# Reading a nanobody interface with a DUF1905 protein

Target, a DUF1905 domain-containing protein from Actinomycetes: MTHDASARSVDDEDDFEEFTFRARLQSDSDNAGAWTVVVWPGSYELLGSRMPVKVAGTVDDMPVSTSVLPFGDGAHMLPLRADVRRRLAARGTHLGDEVAVRLHRR

Starting nanobody: QWQLVESGGGLVQAGGSLRLSCTASGFVDSIFLVGWYRQTAGNEREWVAFISPSGITNYADSVKGRFTISRDNAKNTVYLQMNSLKPEDTAVYYCAALPQEDVDIAHWGQGTPVTVSS

Modelled complex:
């Protein structure tokens, strides 16, 4: 049970744990079919896992439901589906911009 | 529907090399092969290597400098070149895929066993 820098309320862990962080949108290339991703530093410790983990939540209030994938260096990465990427771009949020991510295990 | 098939495992002496392959077959338009994992007997499965759609890679510390992941998108195949093998590399090796347009989790192949003898 641990959490990031938000104002702290230590919740009862039995029912629900929400993770929050800020990260930059990245692309792994300019090629067609490239992913837009965010990297979640320290997630191996937070999740207690070096495996894919099913998550749901939001990226800048856009709903996401997917898996985070182990990426090395103590981190998972969150791939963003094409519809989330398009909606973020339509709002003016582009590669290199920072987004707020909220996730829970599902 | 589709499936993943790992191949190339076997018995090899320490210091030797193997090349694993993982091929997706069936309806593969909306999946992407993302990496390799391994599981030793009696232990949890562990991550080994990652590859992105554009070919960006990363590795577990225990295999860096010895293993190389690569892919051939035209064949829907990823490879794991394993060099300087050690007995602790003995495991069943699995490739994993993520559906690109789905909210699904990573999917696994059947695995290919690798035994590295001292």
């Amino acid at each position: 049970m641990t959490h990031d820098a938000s104002a702290r309320s230590v919740d009862d862990e039995d029912d629900f744990e929400e993770f929050t962080f800020r990260a930059r949108l990245q692309s792994d290339s300019d090629n067609a079919g490239a992913w837009t991703v965010v990297v979640w530093p320290g997630s191996y410790e937070l999740l207690g896992s070096r495996m894919p983990v099913k998550v749901a939540g939001t990226v800048d209030d856009m709903p996401v439901s997917t898996s985070v994938l182990p990426f090395g260096d103590g981190a998972h990465m969150l791939p963003l589906r094409a519809d989330v990427r398009r909606r973020l771009a339509a709002r003016g949020t582009h590669l290199g911009d920072e987004v707020a991510v909220r996730l829970h295990r599902r | 529907q589709w499936q993943l098939v790992e191949s190339g495992g076997g018995l090899v002496q320490a210091g030797g090399s193997l090349r694993l392959s993982c091929t997706a077959s069936g309806f593969v338009d909306s999946i992407f092969l993302v990496g390799w994992y391994r599981q030793t007997a009696g232990n949890e499965r562990e991550w080994v290597a990652f590859i992105s759609p554009s070919g960006i890679t990363n590795y577990a510390d225990s295999v860096k400098g010895r293993f190389t992941i690569s892919r051939d998108n035209a064949k829907n195949t990823v490879y794991l070149q394993m060099n300087s093998l050690k007995p602790e590399d003995t495991a069943v090796y699995y490739c994993a895929a993520l559906p690109q347009e789905d909210v699904d989790i990573a999917h696994w192949g059947q695995g290919t066993p690798v035994t590295v003898s001292s």

The site combines strand residues (target S67, L69, P70, F71 and M77) with loop residues (target D28, W35, M51 and P52). Initially, the nanobody's CDR2 loop meets target D28, W35, F71 and M77, while its framework residues Y37, R45, W47 and W108 cover target M51, P52 and P70 through G72.

Residues belong to the binder unless marked as the target's, and numbering is sequential, following no antibody scheme. All structures and binding effects are computed predictions, not measurements. Each variant is built on the incumbent, the best design so far.

## CDR2 and the flanks of CDR3

Problem: Is F50K+I105Y expected to strengthen, weaken or preserve binding?

Solution: It weakens greatly, by this estimate, and the starting design stays. F50 lies against target W35, F71 and M77, and I105 against target S67. The variant has no reliable pose, so the cost of putting lysine in a hydrophobic patch is only an inference.

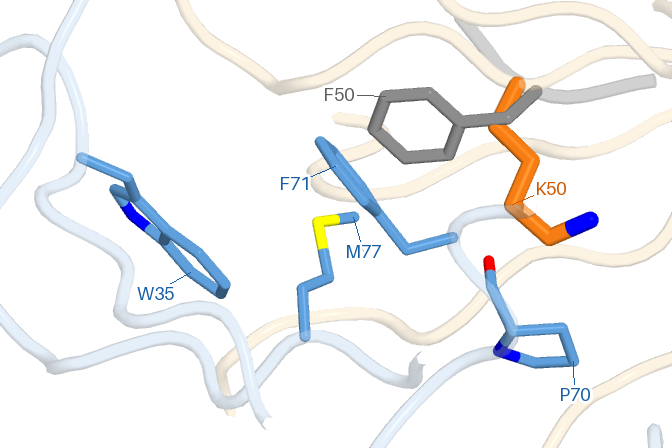
F50K beside target W35, F71 and M77, with the old side chain gray, the new orange and target residues blue. Here and below, any dashes link polar atoms that lie close in one sampled model; a bond that most other predictions lack is treated as absent in the text.

Problem: If the binder carried L98T, would binding get stronger?

Solution: No, predicted binding stays about the same, and L98 remains. Leucine and the smaller threonine both contact target W35.

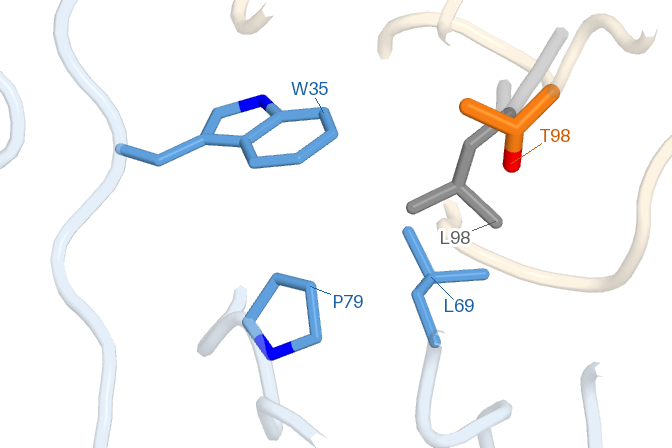
L98T near target W35, L69 and P79.

Problem: What impact does F50E+S52K+P53L have?

Solution: Predicted binding strength decreases sharply, and the incumbent stands. F50 and P53 touch target W35, while S52 hydrogen-bonds to target D28. No dependable pose emerges, but two new charges and the loss of a rigid proline may disrupt CDR2's fit.

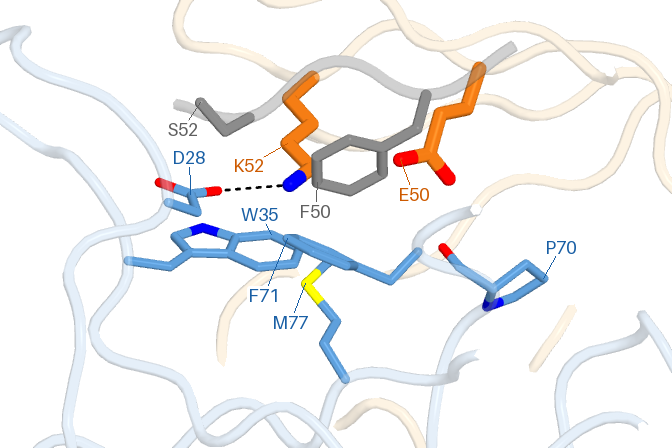
F50E+S52K near target D28, W35, F71 and M77.

Problem: Does S54L+I56N+V103D bind better or worse than the incumbent?

Solution: Worse, as modelled, so it is dropped. L54 still touches target D28 but loses serine's hydrogen bonds to it, and N56 loses isoleucine's packing there. V103 only grazes the target, and D103 finds no steady partner. The looser hold on target D28 plausibly contributes.

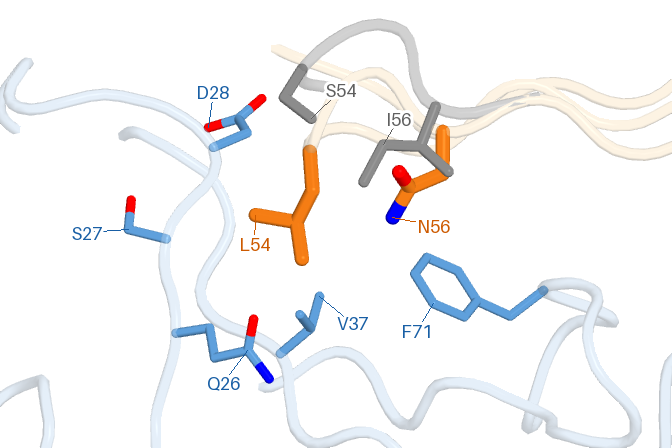
S54L+I56N near target D28 and F71, with the old binder laid onto the new pose.

## CDR3 along the target's strands

Problem: In what direction, if any, does D104E+I105Y move binding?

Solution: Upward, in the prediction, making this the incumbent. Y105 rests against target K54, whereas I105 meets target S67. Position 104 has only glancing contacts either way, and L33 gains packing with target L69 and P79. Neither substitution can claim the gain alone.

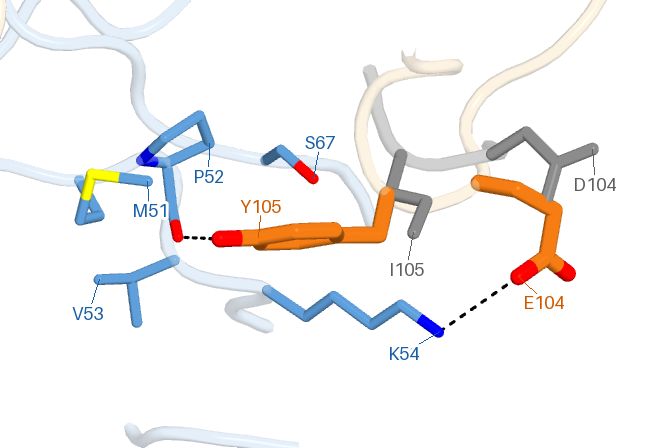
D104E+I105Y near target P52, K54 and S67.

Problem: What is your estimate for Y105E?

Solution: Computed binding strengthens, and E105 is carried forward. Both side chains contact target K54, but glutamate may better suit its positive charge. E104 also gains contact with target S65, and D61 no longer sits near the like-charged target D73.

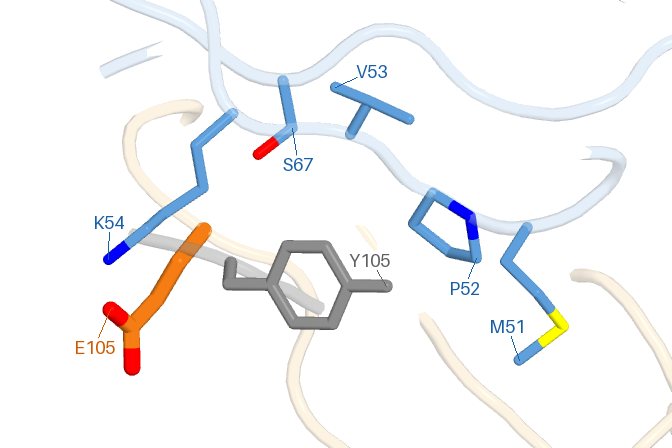
Y105E near target K54 and S67.

Problem: Would P99Y+Q100I+V103F make binding stronger?

Solution: No, it is predicted to weaken greatly, and the incumbent holds. I100 loses glutamine's contact with target W35, and Y99 loses proline's faint one. F103 keeps the backbone hydrogen bonds to target T66 and S67 but stops packing against target T66. L33 also loses three hydrophobic partners, target L69, M77 and P79, suggesting a disturbance beyond CDR3.

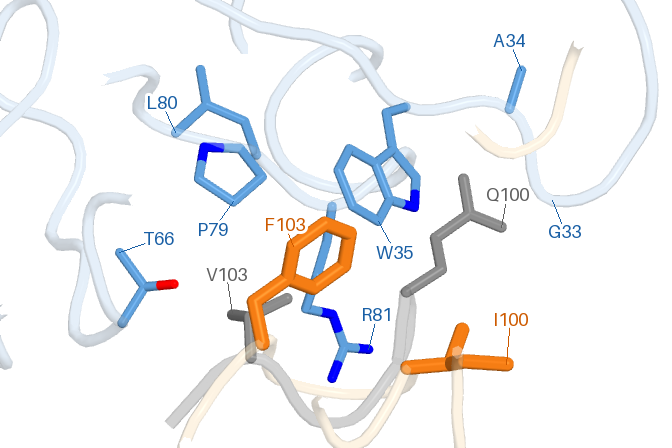
Q100I+V103F near target W35, T66, P79 and R81.

Problem: How does S54G+V103I+A106V affect binding strength?

Solution: Modelled strength increases, and all three are adopted. G54 keeps only its backbone hydrogen bond to target D28. I103 retains valine's backbone bonds and its packing with target W35, T66 and R81, though not target P79. V106, like alanine, meets target P52. The larger aliphatic groups may fill space better, but the contacts show no clear cause.

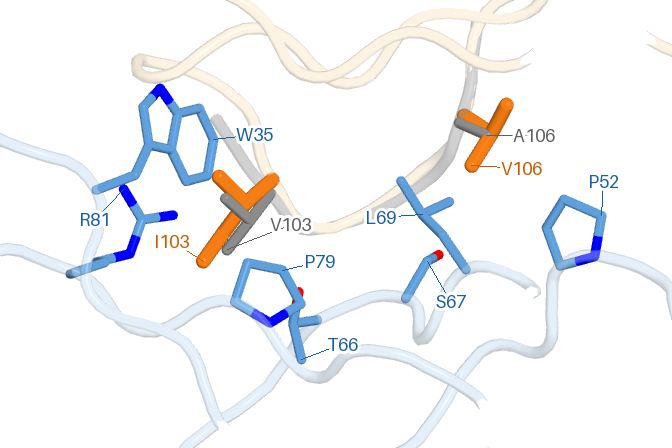
V103I+A106V near target W35, P52, T66 and R81.

Problem: Is L33S+E104D better or worse than the incumbent?

Solution: Neither; predicted binding looks about equal, so the pair is set aside. S33 keeps target W35 but loses target L69 and P79. D104 gives up packing with target S65 and swaps a backbone hydrogen bond to target R106 for a salt bridge. Gains and losses may cancel.

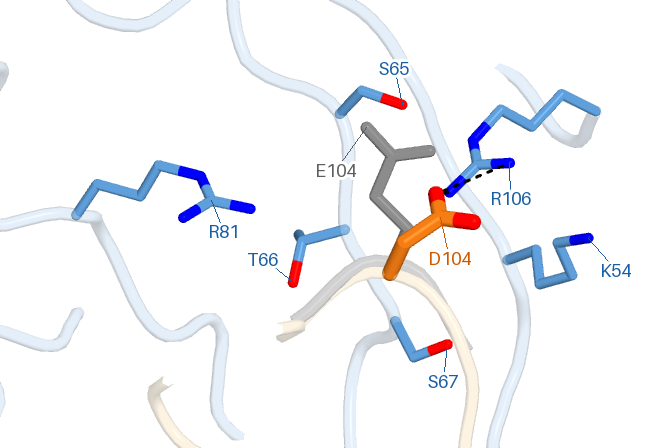
E104D near target S65, S67 and R106.

## Around target F71, W35 and L69

Problem: Which way, if any, does F50R+E105L shift binding?

Solution: Downward, as computed, and neither is kept. R50 forms a salt bridge with target D28 and still touches target F71 and M77, but loses target L69. L105 lacks even glutamate's light touch on target K54. Backbone hydrogen bonds from G54 and I103 also disappear, perhaps outweighing the new bridge.

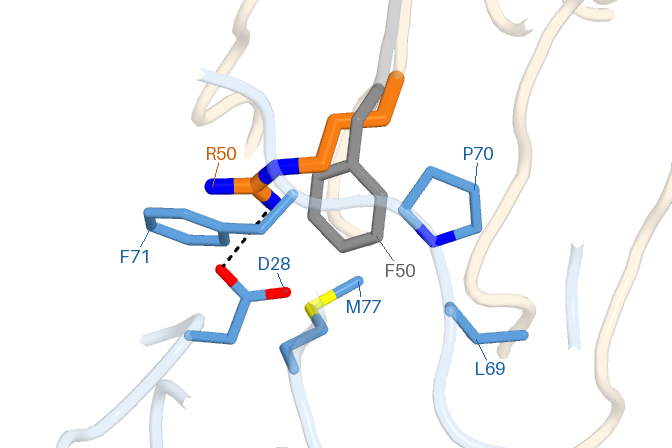
F50R near target D28, L69, F71 and M77.

Problem: Would you expect N58R+Q100K to strengthen, weaken or preserve binding?

Solution: It strengthens, by this estimate, giving a new incumbent. K100 keeps glutamine's contact with target W35 and hydrogen bond to the target G33 backbone, adding one to the target A34 backbone. Lysine's ammonium group suits exposed carbonyls. R58 stays against target F71 but loses asparagine's hydrogen bonds to target F71 and D73. The two contributions cannot be separated.

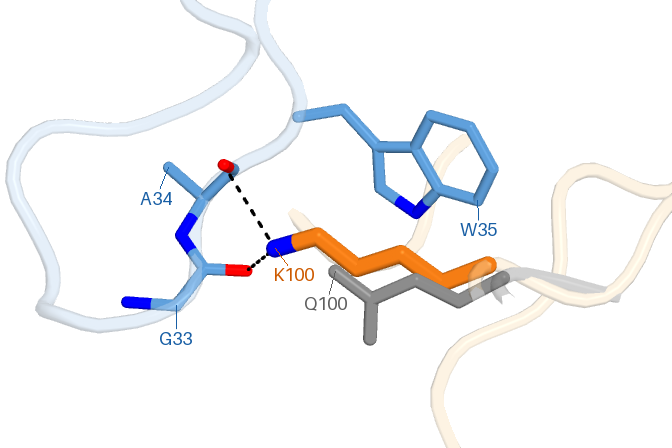
Q100K beside target G33, A34 and W35.

Problem: What is the impact of L98K+V106S?

Solution: Predicted binding decreases, so the incumbent remains. K98 gains a hydrogen bond to target T66 but brings charge beside target L69, leucine's hydrophobic partner. S106 loses valine's packing with target P52. Either change could be costly.

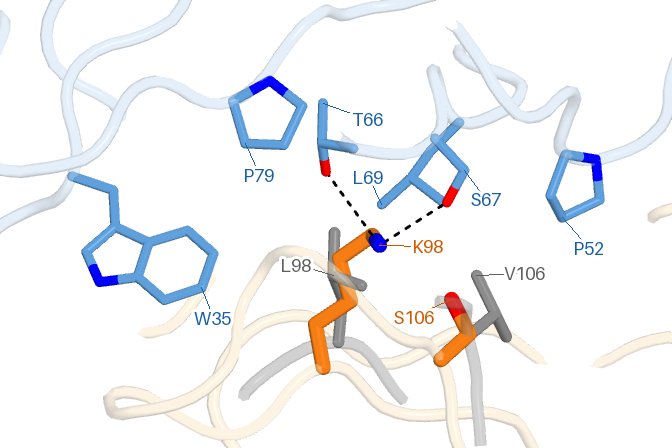
L98K+V106S near target P52, T66 and L69.

Problem: Does S52N+K100I leave binding better or worse?

Solution: Far worse in the model, and both are discarded. N52 loses serine's hydrogen bond to target D28, and G54 loses its own. I100 still touches target W35, but its side chain cannot hydrogen-bond to target G33 or A34. Packing alone seems a poor replacement for these polar links.

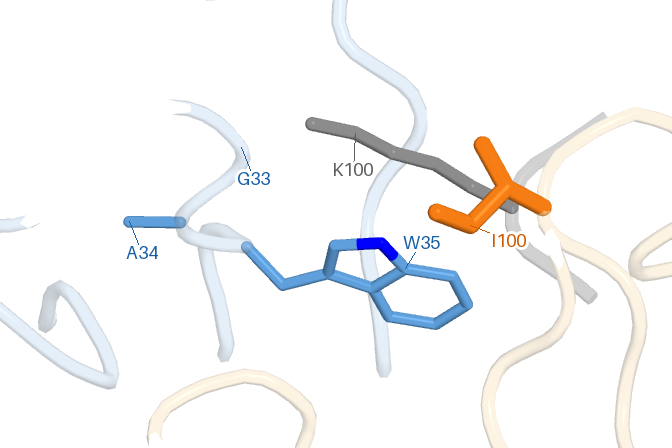
K100I beside target G33, A34 and W35.

## The polar rim and the hydrophobic centre

Problem: In what direction, if any, does E104D alone move binding?

Solution: Predicted binding stays put, and E104 remains. The shorter aspartate loses target S65 but keeps the salt bridge to target R106 and backbone hydrogen bonds to target S67 and R106. E105 gains a salt bridge with target K54.

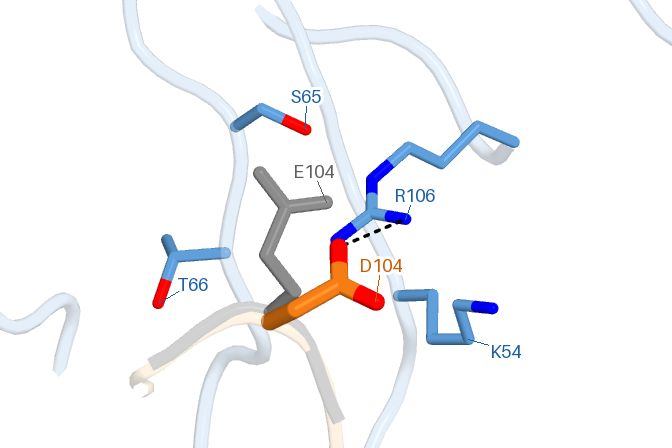
E104D near target K54, S65 and R106.

Problem: What is your estimate for L33Q+S52T+L98F?

Solution: Computed binding weakens, and the incumbent stays. L33 spans target W35, L69, M77 and P79, whereas Q33 reaches only target L69. T52 keeps the hydrogen bond to target D28 without the packing, and F98 adds target P52. Since the variant containing L33S is tolerated, lost leucine contacts may not be the whole explanation; K100 also loses its bond to target G33.

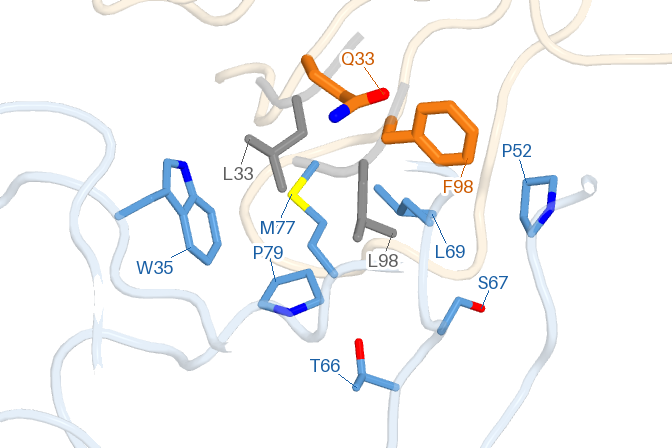
L33Q+L98F near target W35, P52, L69, M77 and P79.

Problem: If the binder carried L98D, would it bind more strongly?

Solution: No, it is predicted to weaken instead, so L98 stays. Aspartate only brushes target L69, where leucine packs, and L33 loses target W35 and L69. Given the earlier tolerance of threonine, charge in this hydrophobic setting seems a likelier cause than size.

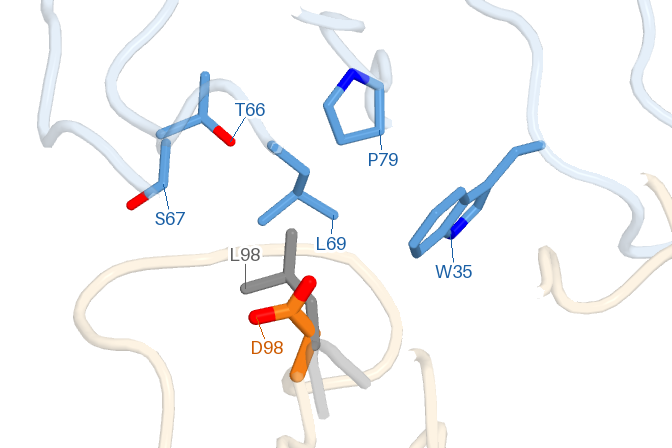
L98D near target W35, L69 and P79.

Problem: What does E104S do to binding strength?

Solution: It is essentially unaffected in the prediction, and E104 is retained. Serine keeps only a backbone hydrogen bond to target R106, suggesting that the salt bridge there and the contacts with target S65 are dispensable.

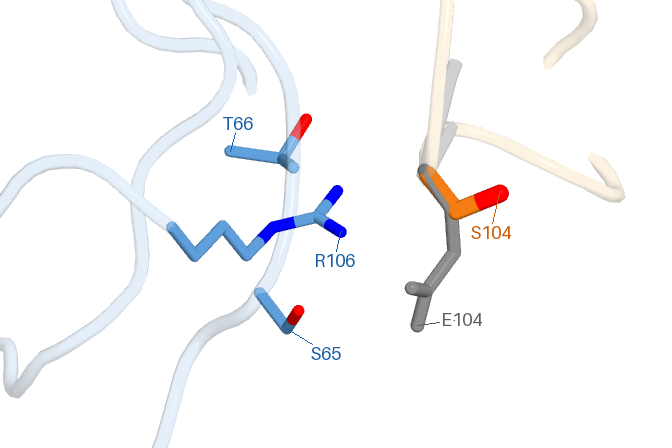
E104S near target S65, T66 and R106.

Problem: Is F50V+R58Y better or worse than the incumbent?

Solution: Far worse, as predicted, so it is dropped. Both positions still touch target F71, but V50 loses target M77, and L33 loses target W35 and P79. Valine may be too small for phenylalanine's place, although Y58 could share the blame.

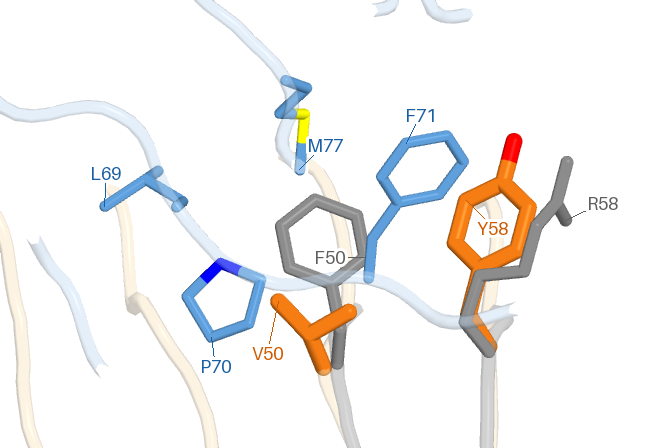
F50V+R58Y near target L69, F71 and M77.

Problem: Which way, if any, does I31V move binding?

Solution: Modelled binding holds about level, and I31 stays. The shorter valine scarcely reaches target W35, so isoleucine's packing there appears to add little.

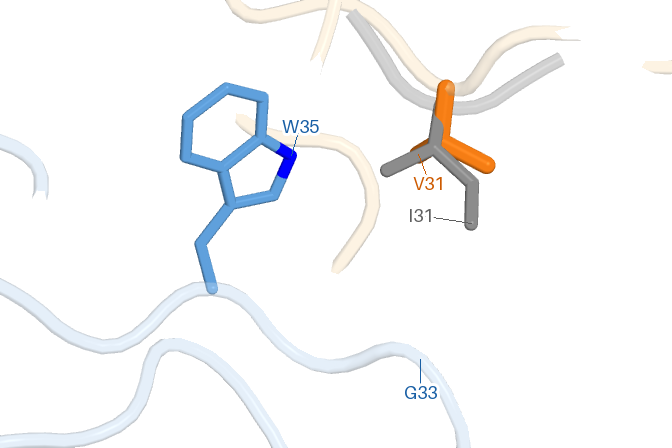
I31V near target G33 and W35.

## The whole interface

The best design carries S54G+N58R+Q100K+V103I+D104E+I105E+A106V and is predicted to bind far better than the starting nanobody.

Final sequence: QWQLVESGGGLVQAGGSLRLSCTASGFVDSIFLVGWYRQTAGNEREWVAFISPGGITRYADSVKGRFTISRDNAKNTVYLQMNSLKPEDTAVYYCAALPKEDIEEVHWGQGTPVTVSS

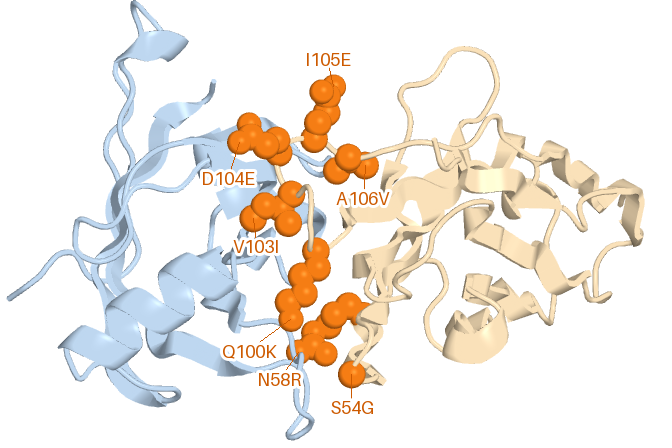
The final complex, with the target pale blue, the binder pale orange and side chains that differ from the start as orange spheres.

The predictions favor a hydrophobic centre: aromatic F50 against target F71 and M77, an uncharged residue at 98 beside target L69, and aliphatic residues at 103 and 106 against target W35 and P52, respectively. L33 and the unvaried framework residues Y37, R45, W47 and W108 extend the packing.

Around that centre, they favor hydrogen bonds from S52 and the backbone of a small residue at 54 to target D28, a donor such as K100 for the target G33 and A34 backbone, and backbone bonds from 103 to target T66 and S67. Glutamate is preferred to tyrosine at 105, near target K54, while 31 and 104 tolerate smaller side chains.

The predictions disfavor charge at 98, replacing F50 with a charged or small residue, and isoleucine at 100, though the last two lessons rest only on variants with several substitutions.